The surface this binder covers is a run of beta strands and a neighbouring helix, edged by loops, where nonpolar side chains mix with polar and charged ones. It belongs to an Arm DNA-binding domain-containing protein from Neisseria, and the binder is a nanobody of 122 residues. Nothing here is measured: every structure and outcome is a prediction.

Target sequence: MKLNERQIKNAIPSEKPFKLNDGKGLYLYINRNGGKLWRFDFSYNGKRKTLSIGKYPTVSLVEARQAAENARCLLVSPPYFYTTICI

Starting nanobody: QVQLQESGGGLVQAGGSLRLSCAVSGSGHHIIPVDWYRQAPGKQRELVASLFLNVIIRYADSVKGRFTITRDNAKNTVYLQMNSLKPEDTAVYYCHAFAVDLDADDFEKHYWGQGTQVTVSS

Here is the predicted structure of the unmutated complex.
Amino acid sequence: MKLNERQIKNAIPSEKPFKLNDGKGLYLYINRNGGKLWRFDFSYNGKRKTLSIGKYPTVSLVEARQAAENARCLLVSPPYFYTTICI
Amino acid sequence: QVQLQESGGGLVQAGGSLRLSCAVSGSGHHIIPVDWYRQAPGKQRELVASLFLNVIIRYADSVKGRFTITRDNAKNTVYLQMNSLKPEDTAVYYCHAFAVDLDADDFEKHYWGQGTQVTVSS
């Protein structure tokens, strides 16, 4: 189930960092200090990797979803800077 | 390995315009957000404009509305269009790339260009 703005705004920090999943590797990481960080997890050649996208609310939910989609597209693309096939 | 080459700096009168270019080259499997930073004499390097994953665009408050970051995918080049220039915009401008080499163990890398001088006279 994808996140909504209510879930994000109501997320309260806890003693241990935790994450709220949006699906397809995108999640909001909630640190102990209340920082809300968009991250994108993926696998490449059997290794788990994490791409940092940015901080909520500076990076909105809509922007984070689009950034994750662009990252997924680039992972299957030729080794060029921001290929035109990833719109 | 990623290489960055800035160009387009120079001397311009206040109120004028310049377009900086950052040509990006390098090996494959990179996801490369490109930013512009600047450093005026005696000051710390500051973020001017950021373009991340072709969707997240941020500007420093001091340049918002005057500067525009854009990308030309065919040329692997990121531009900074600087309009309504002021003497306080005088600085060395640096292009910065965050690159991802998916085959490397240390897969997140940061690259800087050598900088291009922008001087705005009053």

Numbering runs sequentially along each chain, not by an antibody scheme. At each step, a script makes swaps in the binding loops (CDRs) of the working design, the best one so far.

Q: Can you tell me whether R58I with L102I damages the interface?

A: Yes, predicted binding suffers. CDR2 loses a positive charge, and a CDR3 leucine becomes its differently branched isomer. Neither this variant nor the starting nanobody has a reliable placement on the target, so contacts cannot explain the result.

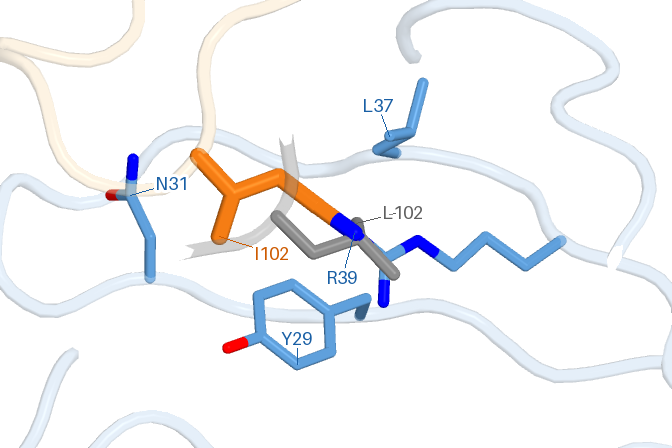
L102I near target Tyr29, Asn31, Leu37 and Arg39, with the old binder laid onto the new pose, the old side chain gray, the new one orange and target residues blue. These views use one predicted model apiece and draw its polar contacts as dashes; the text follows the consensus of the predictions, so the two can differ.

Q: Does the G28S, F52A variant bind less well than the working design?

A: Yes, it is predicted to bind less well. CDR1 gives up a flexible glycine and CDR2 an aromatic ring, but with the pose still uncertain, neither loss can be tied to the interface.

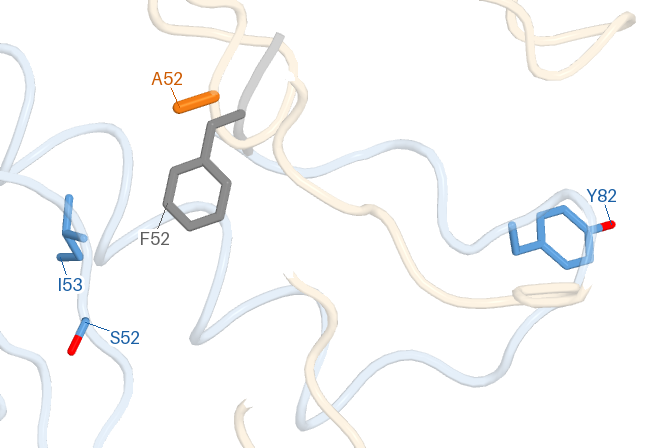
F52A near target Ser52, Ile53 and Tyr82.

Q: Does G28F with R58D impair binding?

A: Yes, modelled binding is impaired. These swaps add bulk to CDR1 and reverse a charge in CDR2, again without a dependable pose to interpret.

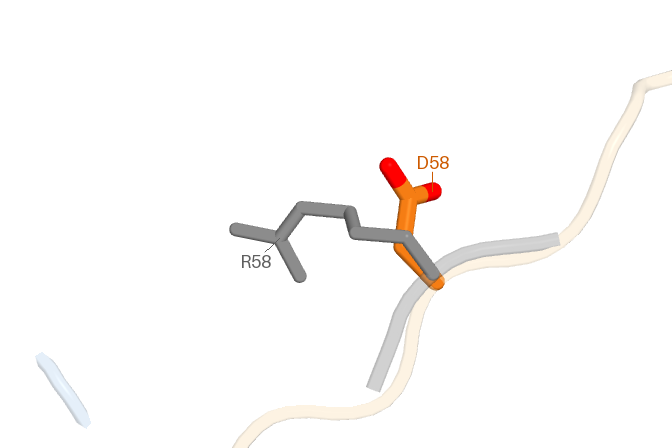
R58D, with the old binder laid onto the new pose and no target residue close enough to draw.

Q: A basic question: what do R58N and A104D do to affinity?

A: They reduce predicted affinity. Removing the CDR2 arginine and adding a CDR3 aspartate both make the binder more negative, though where these residues sit against the target is unresolved.

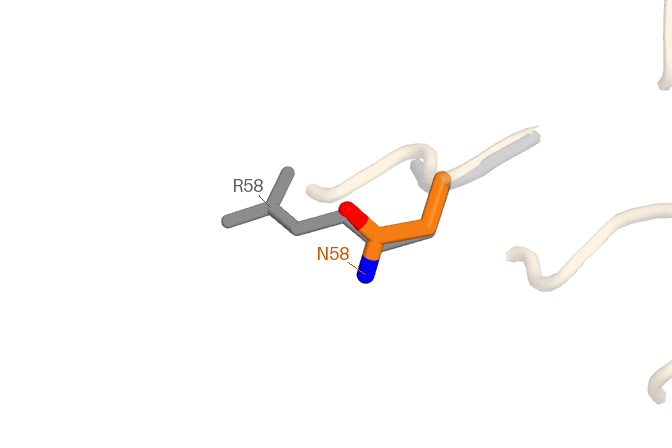
R58N, with the old binder overlaid on the new pose and no target residue in drawing range.

Q: Could you say whether L102W with D103M harms the interface?

A: Yes, binding is expected to suffer. This stretch of CDR3 becomes larger and greasier, yet the binder still finds no convincing placement. The starting sequence remains the working design.

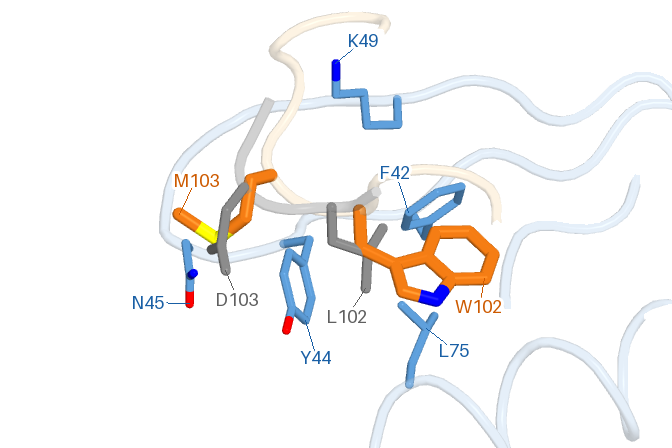
L102W and D103M near target Phe42, Tyr44, Asn45, Lys49 and Leu75.

Q: Does the I31P, P33K variant bind less well than the working design?

A: No, it is predicted to bind far better, and both swaps carry forward. The binder now has a credible pose, although neither new CDR1 residue keeps steady contact with the target. Proline restricts the backbone, so moving it from position 33 to 31 may reshape the loop and let other residues settle. That is an inference, and the two swaps cannot be credited separately.

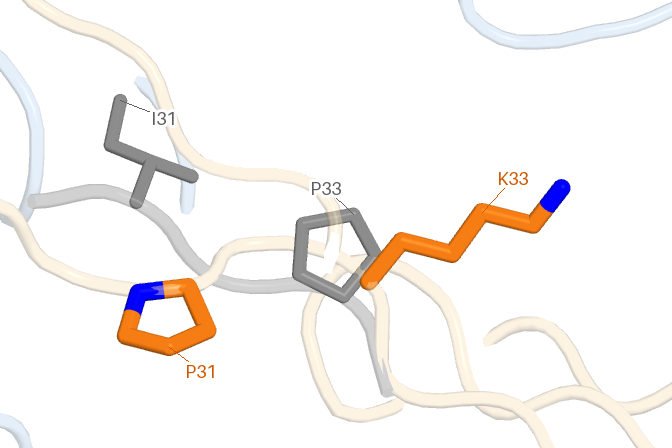
I31P and P33K, with the old binder laid onto the new pose and no target residue near enough to show.

Q: Do G26Y and L102D impair binding?

A: Yes, computed binding weakens. In CDR3, Leu102 rests against target Phe42 and Tyr44. Aspartate trades that packing for a hydrogen bond to Tyr44 and a backbone hydrogen bond with target Asn45, while CDR1 position 26 has no steady contact either way. The pose shifts: binder His29 and Ile56 gain contacts, but binder Asp103 loses its hold on Tyr44. A charge is plausibly a poor substitute for leucine beside aromatic rings.

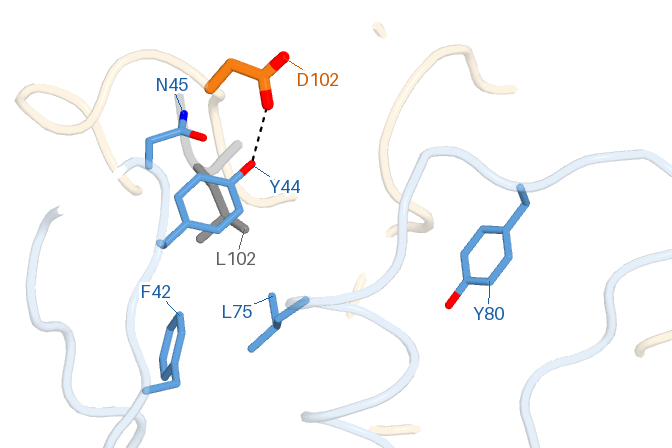
L102D among target Phe42, Tyr44, Asn45, Leu75 and Tyr80.

Q: What do H30R and F52K do to affinity?

A: They leave predicted affinity about the same and are not kept. In CDR1, His30 only grazes target Leu74 and Tyr80, whereas arginine hydrogen-bonds to the target backbone at Leu74, Leu75 and Ser77 and leans on Tyr82. In CDR2, Phe52 packs against target Ile53, whereas lysine bonds to the backbone of target Ser52. The new bonds may merely repay the lost packing and the cost of taking charged groups out of water.

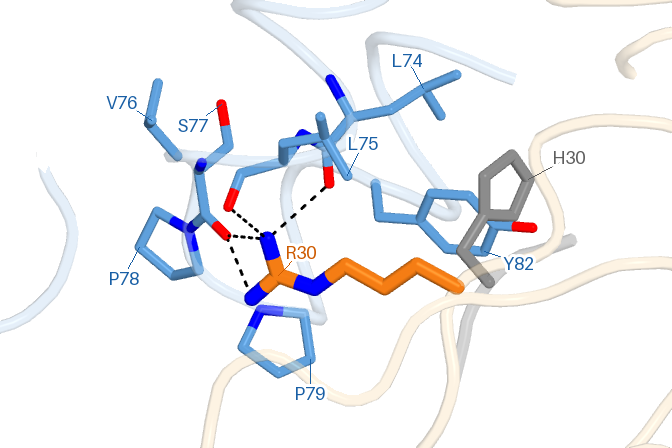
H30R beside target Leu74, Leu75, Ser77 and Tyr82.

Q: Can you tell me whether L53Y with L102T damages the interface?

A: Yes, predicted binding suffers badly, and the pose is no longer trustworthy. Leu53 in CDR2 normally lies against Ala67, Asn70 and Ala71 of the target helix, while binder Leu102 covers target Phe42 and Tyr44. Enlarging one leucine while making the other smaller and more polar may disturb two anchors at once.

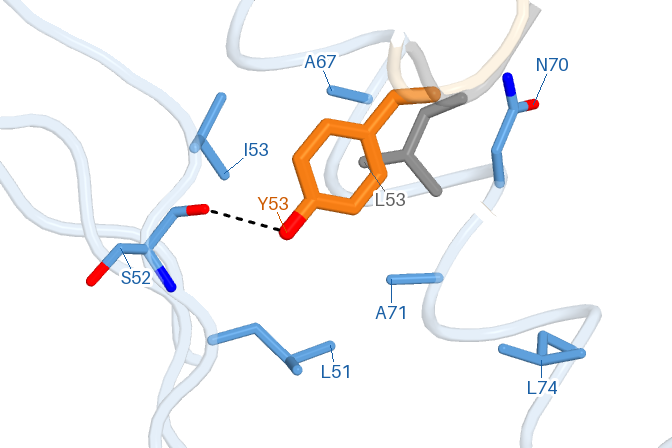
L53Y near target Leu51, Ile53, Ala67, Asn70 and Ala71.

Q: Does the G26H, I56M variant bind less well than the working design?

A: Yes, less well in the prediction. His26 in CDR1 gains contact with target Tyr82, and Met56 in CDR2 keeps isoleucine's contact with target Val59 while reaching Ala67. These gains do not explain the decline, though losing glycine's freedom or pinning down a flexible methionine could carry a cost.

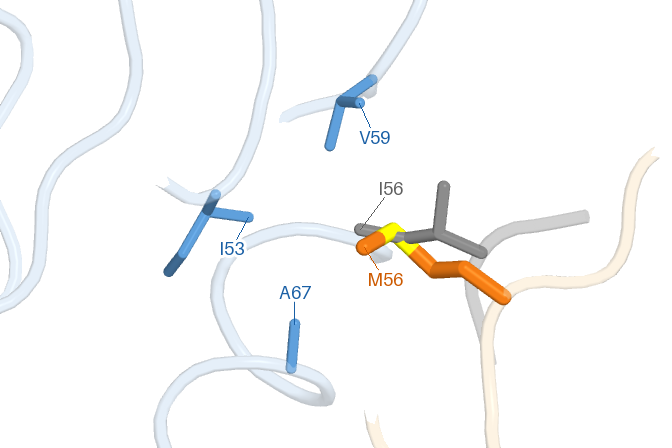
I56M beside target Ile53, Val59 and Ala67.

Q: Do H30Y and L53Y impair binding?

A: Yes, modelled binding is impaired. Binder Tyr30 covers target Leu74, Pro79 and Tyr82, where histidine made only glancing contacts. Binder Tyr53 reaches target Ile53 but stops packing against Asn70, and each tyrosine adds a hydrogen bond to the target backbone. Meanwhile target Leu51 loses binder Ile32 and gains Phe107. The rings may be making their contacts at the expense of the surrounding fit.

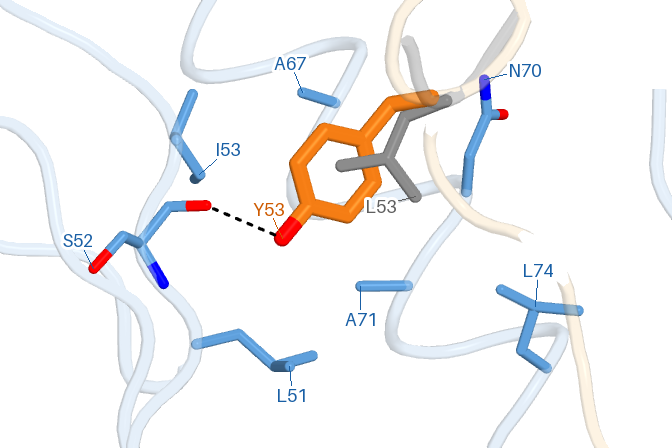
L53Y among target Ser52, Ile53, Ala67, Asn70 and Ala71.

Q: Forgive the simple question, but what do A104L and F107W do to affinity?

A: They raise predicted affinity, and both CDR3 swaps join the working design. Where Phe107 only brushes target Phe42 and Lys49, tryptophan lies across Phe42, Lys49, Thr50 and Leu51. Its broad ring seems suited to this strand surface, where even lysine offers a nonpolar stalk. Leu104 just grazes target Lys49, and binder Ile56, Phe98 and Leu102 gain packing too. Tryptophan looks the likelier contributor, but this step does not isolate it.

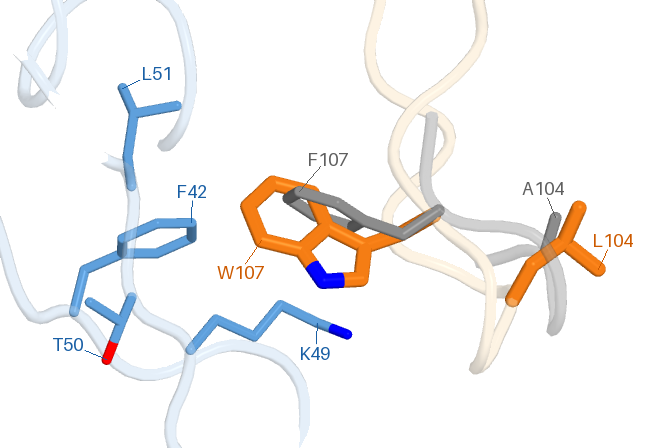
F107W and A104L with target Phe42, Lys49, Thr50 and Leu51.

Q: Would H29Y with N54I damage the interface?

A: No, predicted binding holds about level. In CDR1, position 29 goes from skimming target Phe81 to resting on Pro79, and in CDR2, position 54 moves from target Ile87 to Asn70. Extra packing elsewhere brings no clear benefit, so the working design stays as it is.

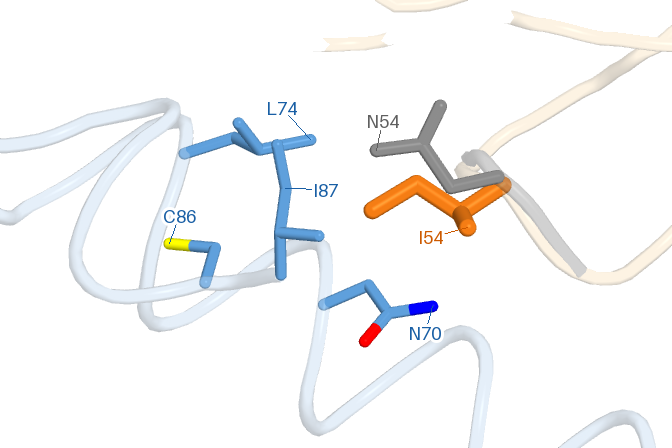
N54I near target Asn70, Leu74, Cys86 and Ile87.

Q: Does the I56F, F98A variant bind less well than the working design?

A: Yes, it is expected to bind less well. Binder Phe56 adds target Ile53 and Glu63 to isoleucine's partners, Val59 and Ala67, while alanine at CDR3 position 98 gives up target Leu51. Other contacts reshuffle: binder Leu53 leaves Ala67, and binder Arg58 loses its hydrogen bond to the backbone of target Thr58. The larger ring may displace its CDR2 neighbours, although the loss of Phe98 could also matter.

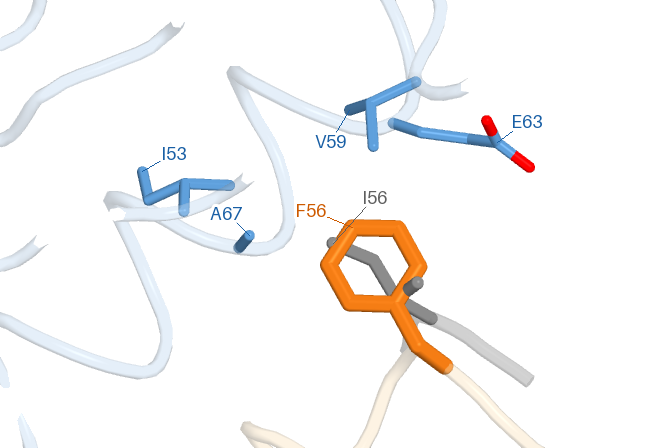
I56F with target Ile53, Val59, Glu63 and Ala67.

Q: Do V100L and L104A impair binding?

A: No, computed binding is left about intact, and the pair is not adopted. In CDR3, Leu100 presses on target Leu75, which valine hardly reaches, and Ala104 grazes target Lys49 as leucine does. Some contacts disappear, including the salt bridge from binder Asp105 to target Lys47. Tolerating alanine again suggests that Trp107 matters more than Leu104, unless Leu100 is masking a loss.

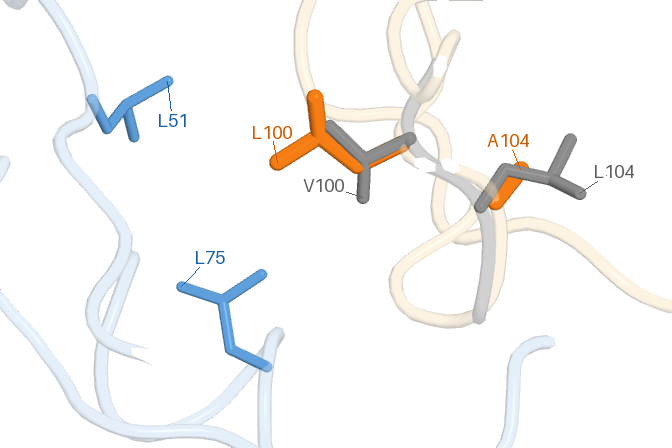
V100L and L104A with target Leu51 and Leu75.

Q: What happens to affinity with H30K and L53F?

A: Predicted affinity falls. Binder His30 now sits against target Phe81, and lysine makes only faint contact there. Binder Phe53 keeps leucine's helix contacts and adds target Leu51, but binder Trp107 loses target Thr50. As with tyrosine, a ring at 53 may be too bulky for the best fit, though the accompanying swap prevents a firm verdict.

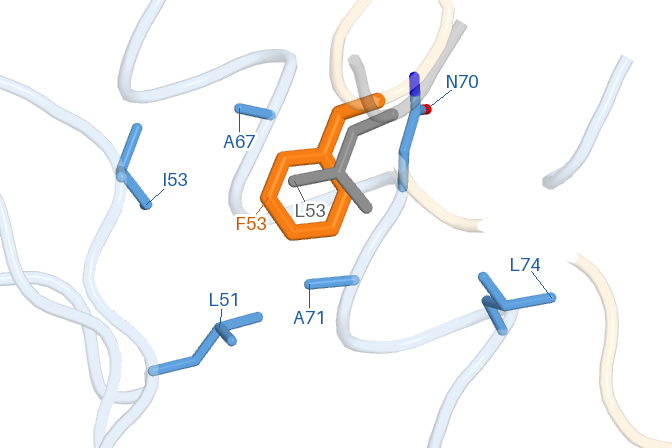
L53F among target Leu51, Ala67, Asn70 and Ala71.

Q: Can you tell me whether H29Q with V34I damages the interface?

A: No, predicted binding benefits, and both CDR1 swaps are kept. Gln29 loses histidine's light touch on target Phe81, and position 34 has no steady target contact before or after. The gains lie elsewhere: binder His30 meets target Leu75, and binder Leu102 and Leu104 form backbone hydrogen bonds with target Lys49, though some CDR3 packing is lost. The effect is probably indirect, perhaps through how the loops sit.

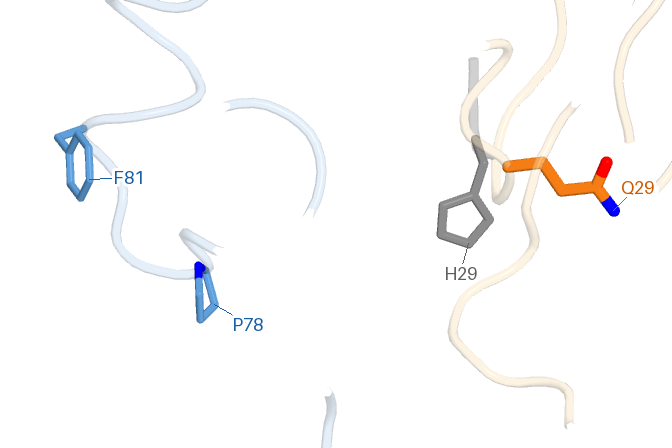
H29Q near target Pro78 and Phe81.

Q: Does the N54D, L102V variant bind less well than the working design?

A: Yes, it is modelled to bind less well. Binder position 54 only skims target Asn70 in either form. Val102 retains target Phe42, Tyr44 and the backbone bond with Lys49, but no longer reaches Leu75, and binder Ile56 and Arg58 lose some packing. Valine may simply be too short, although the new CDR2 charge could contribute.

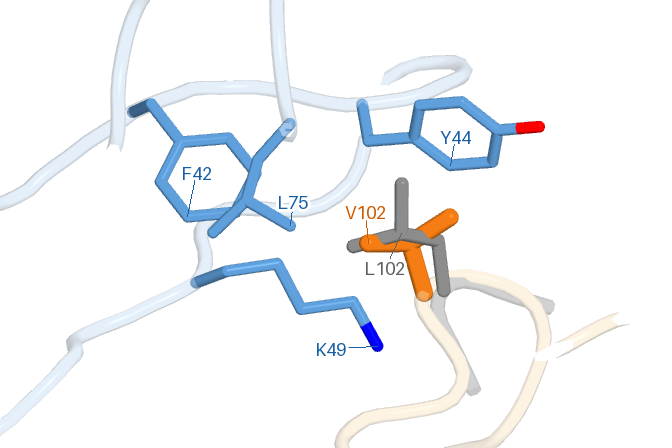
L102V with target Phe42, Tyr44, Lys49 and Leu75.

The best design overall carries H29Q, I31P, P33K, V34I, A104L and F107W. It has a confidently modelled interface and is predicted to bind far better than the start.

Final nanobody: QVQLQESGGGLVQAGGSLRLSCAVSGSGQHPIKIDWYRQAPGKQRELVASLFLNVIIRYADSVKGRFTITRDNAKNTVYLQMNSLKPEDTAVYYCHAFAVDLDLDDWEKHYWGQGTQVTVSS

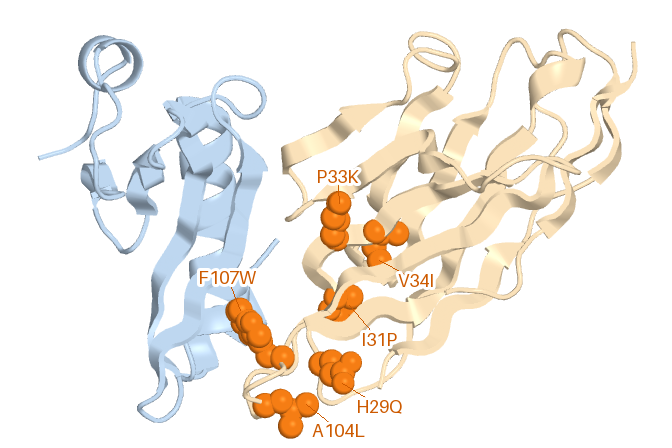
The whole final complex, with the target pale blue, the binder pale orange and side chains that differ from the start as orange spheres.

So what does this target want? On its strands, the predictions favor nonpolar cover from CDR3: a broad aromatic at 107 over target Phe42, Lys49, Thr50 and Leu51, and a leucine at 102 spanning target Phe42, Tyr44 and the helix's Leu75. Polar contacts accompany this, with binder Asp103 bonding to target Tyr44, binder Asp105 pairing with target Lys47, and backbone hydrogen bonds linking positions 102 and 104 to target Lys49.

Along the helix, they favor moderate aliphatic side chains in CDR2: Leu53 on target Ala67 and Ala71, Val55 on target Gln66 and Ala67, and Ile56 on target Val59 and Ala67. Binder Phe52 covers target Ile53, and binder Arg58 supplies a positive charge for target Glu63. In CDR1, His30 and Ile32 touch target Leu75 and Leu51 respectively, while Pro31 with Lys33, and Gln29 with Ile34, appear to help without steady contacts of their own.

The predictions lean against aromatic rings at 53, methionine or phenylalanine at 56, and replacing Leu102, with the caution that each was tested beside another swap. They also warn against collecting contacts for their own sake: several bulkier side chains touch more of the target in designs that fare no better, while the largest predicted gain comes from residues with no steady contact at all.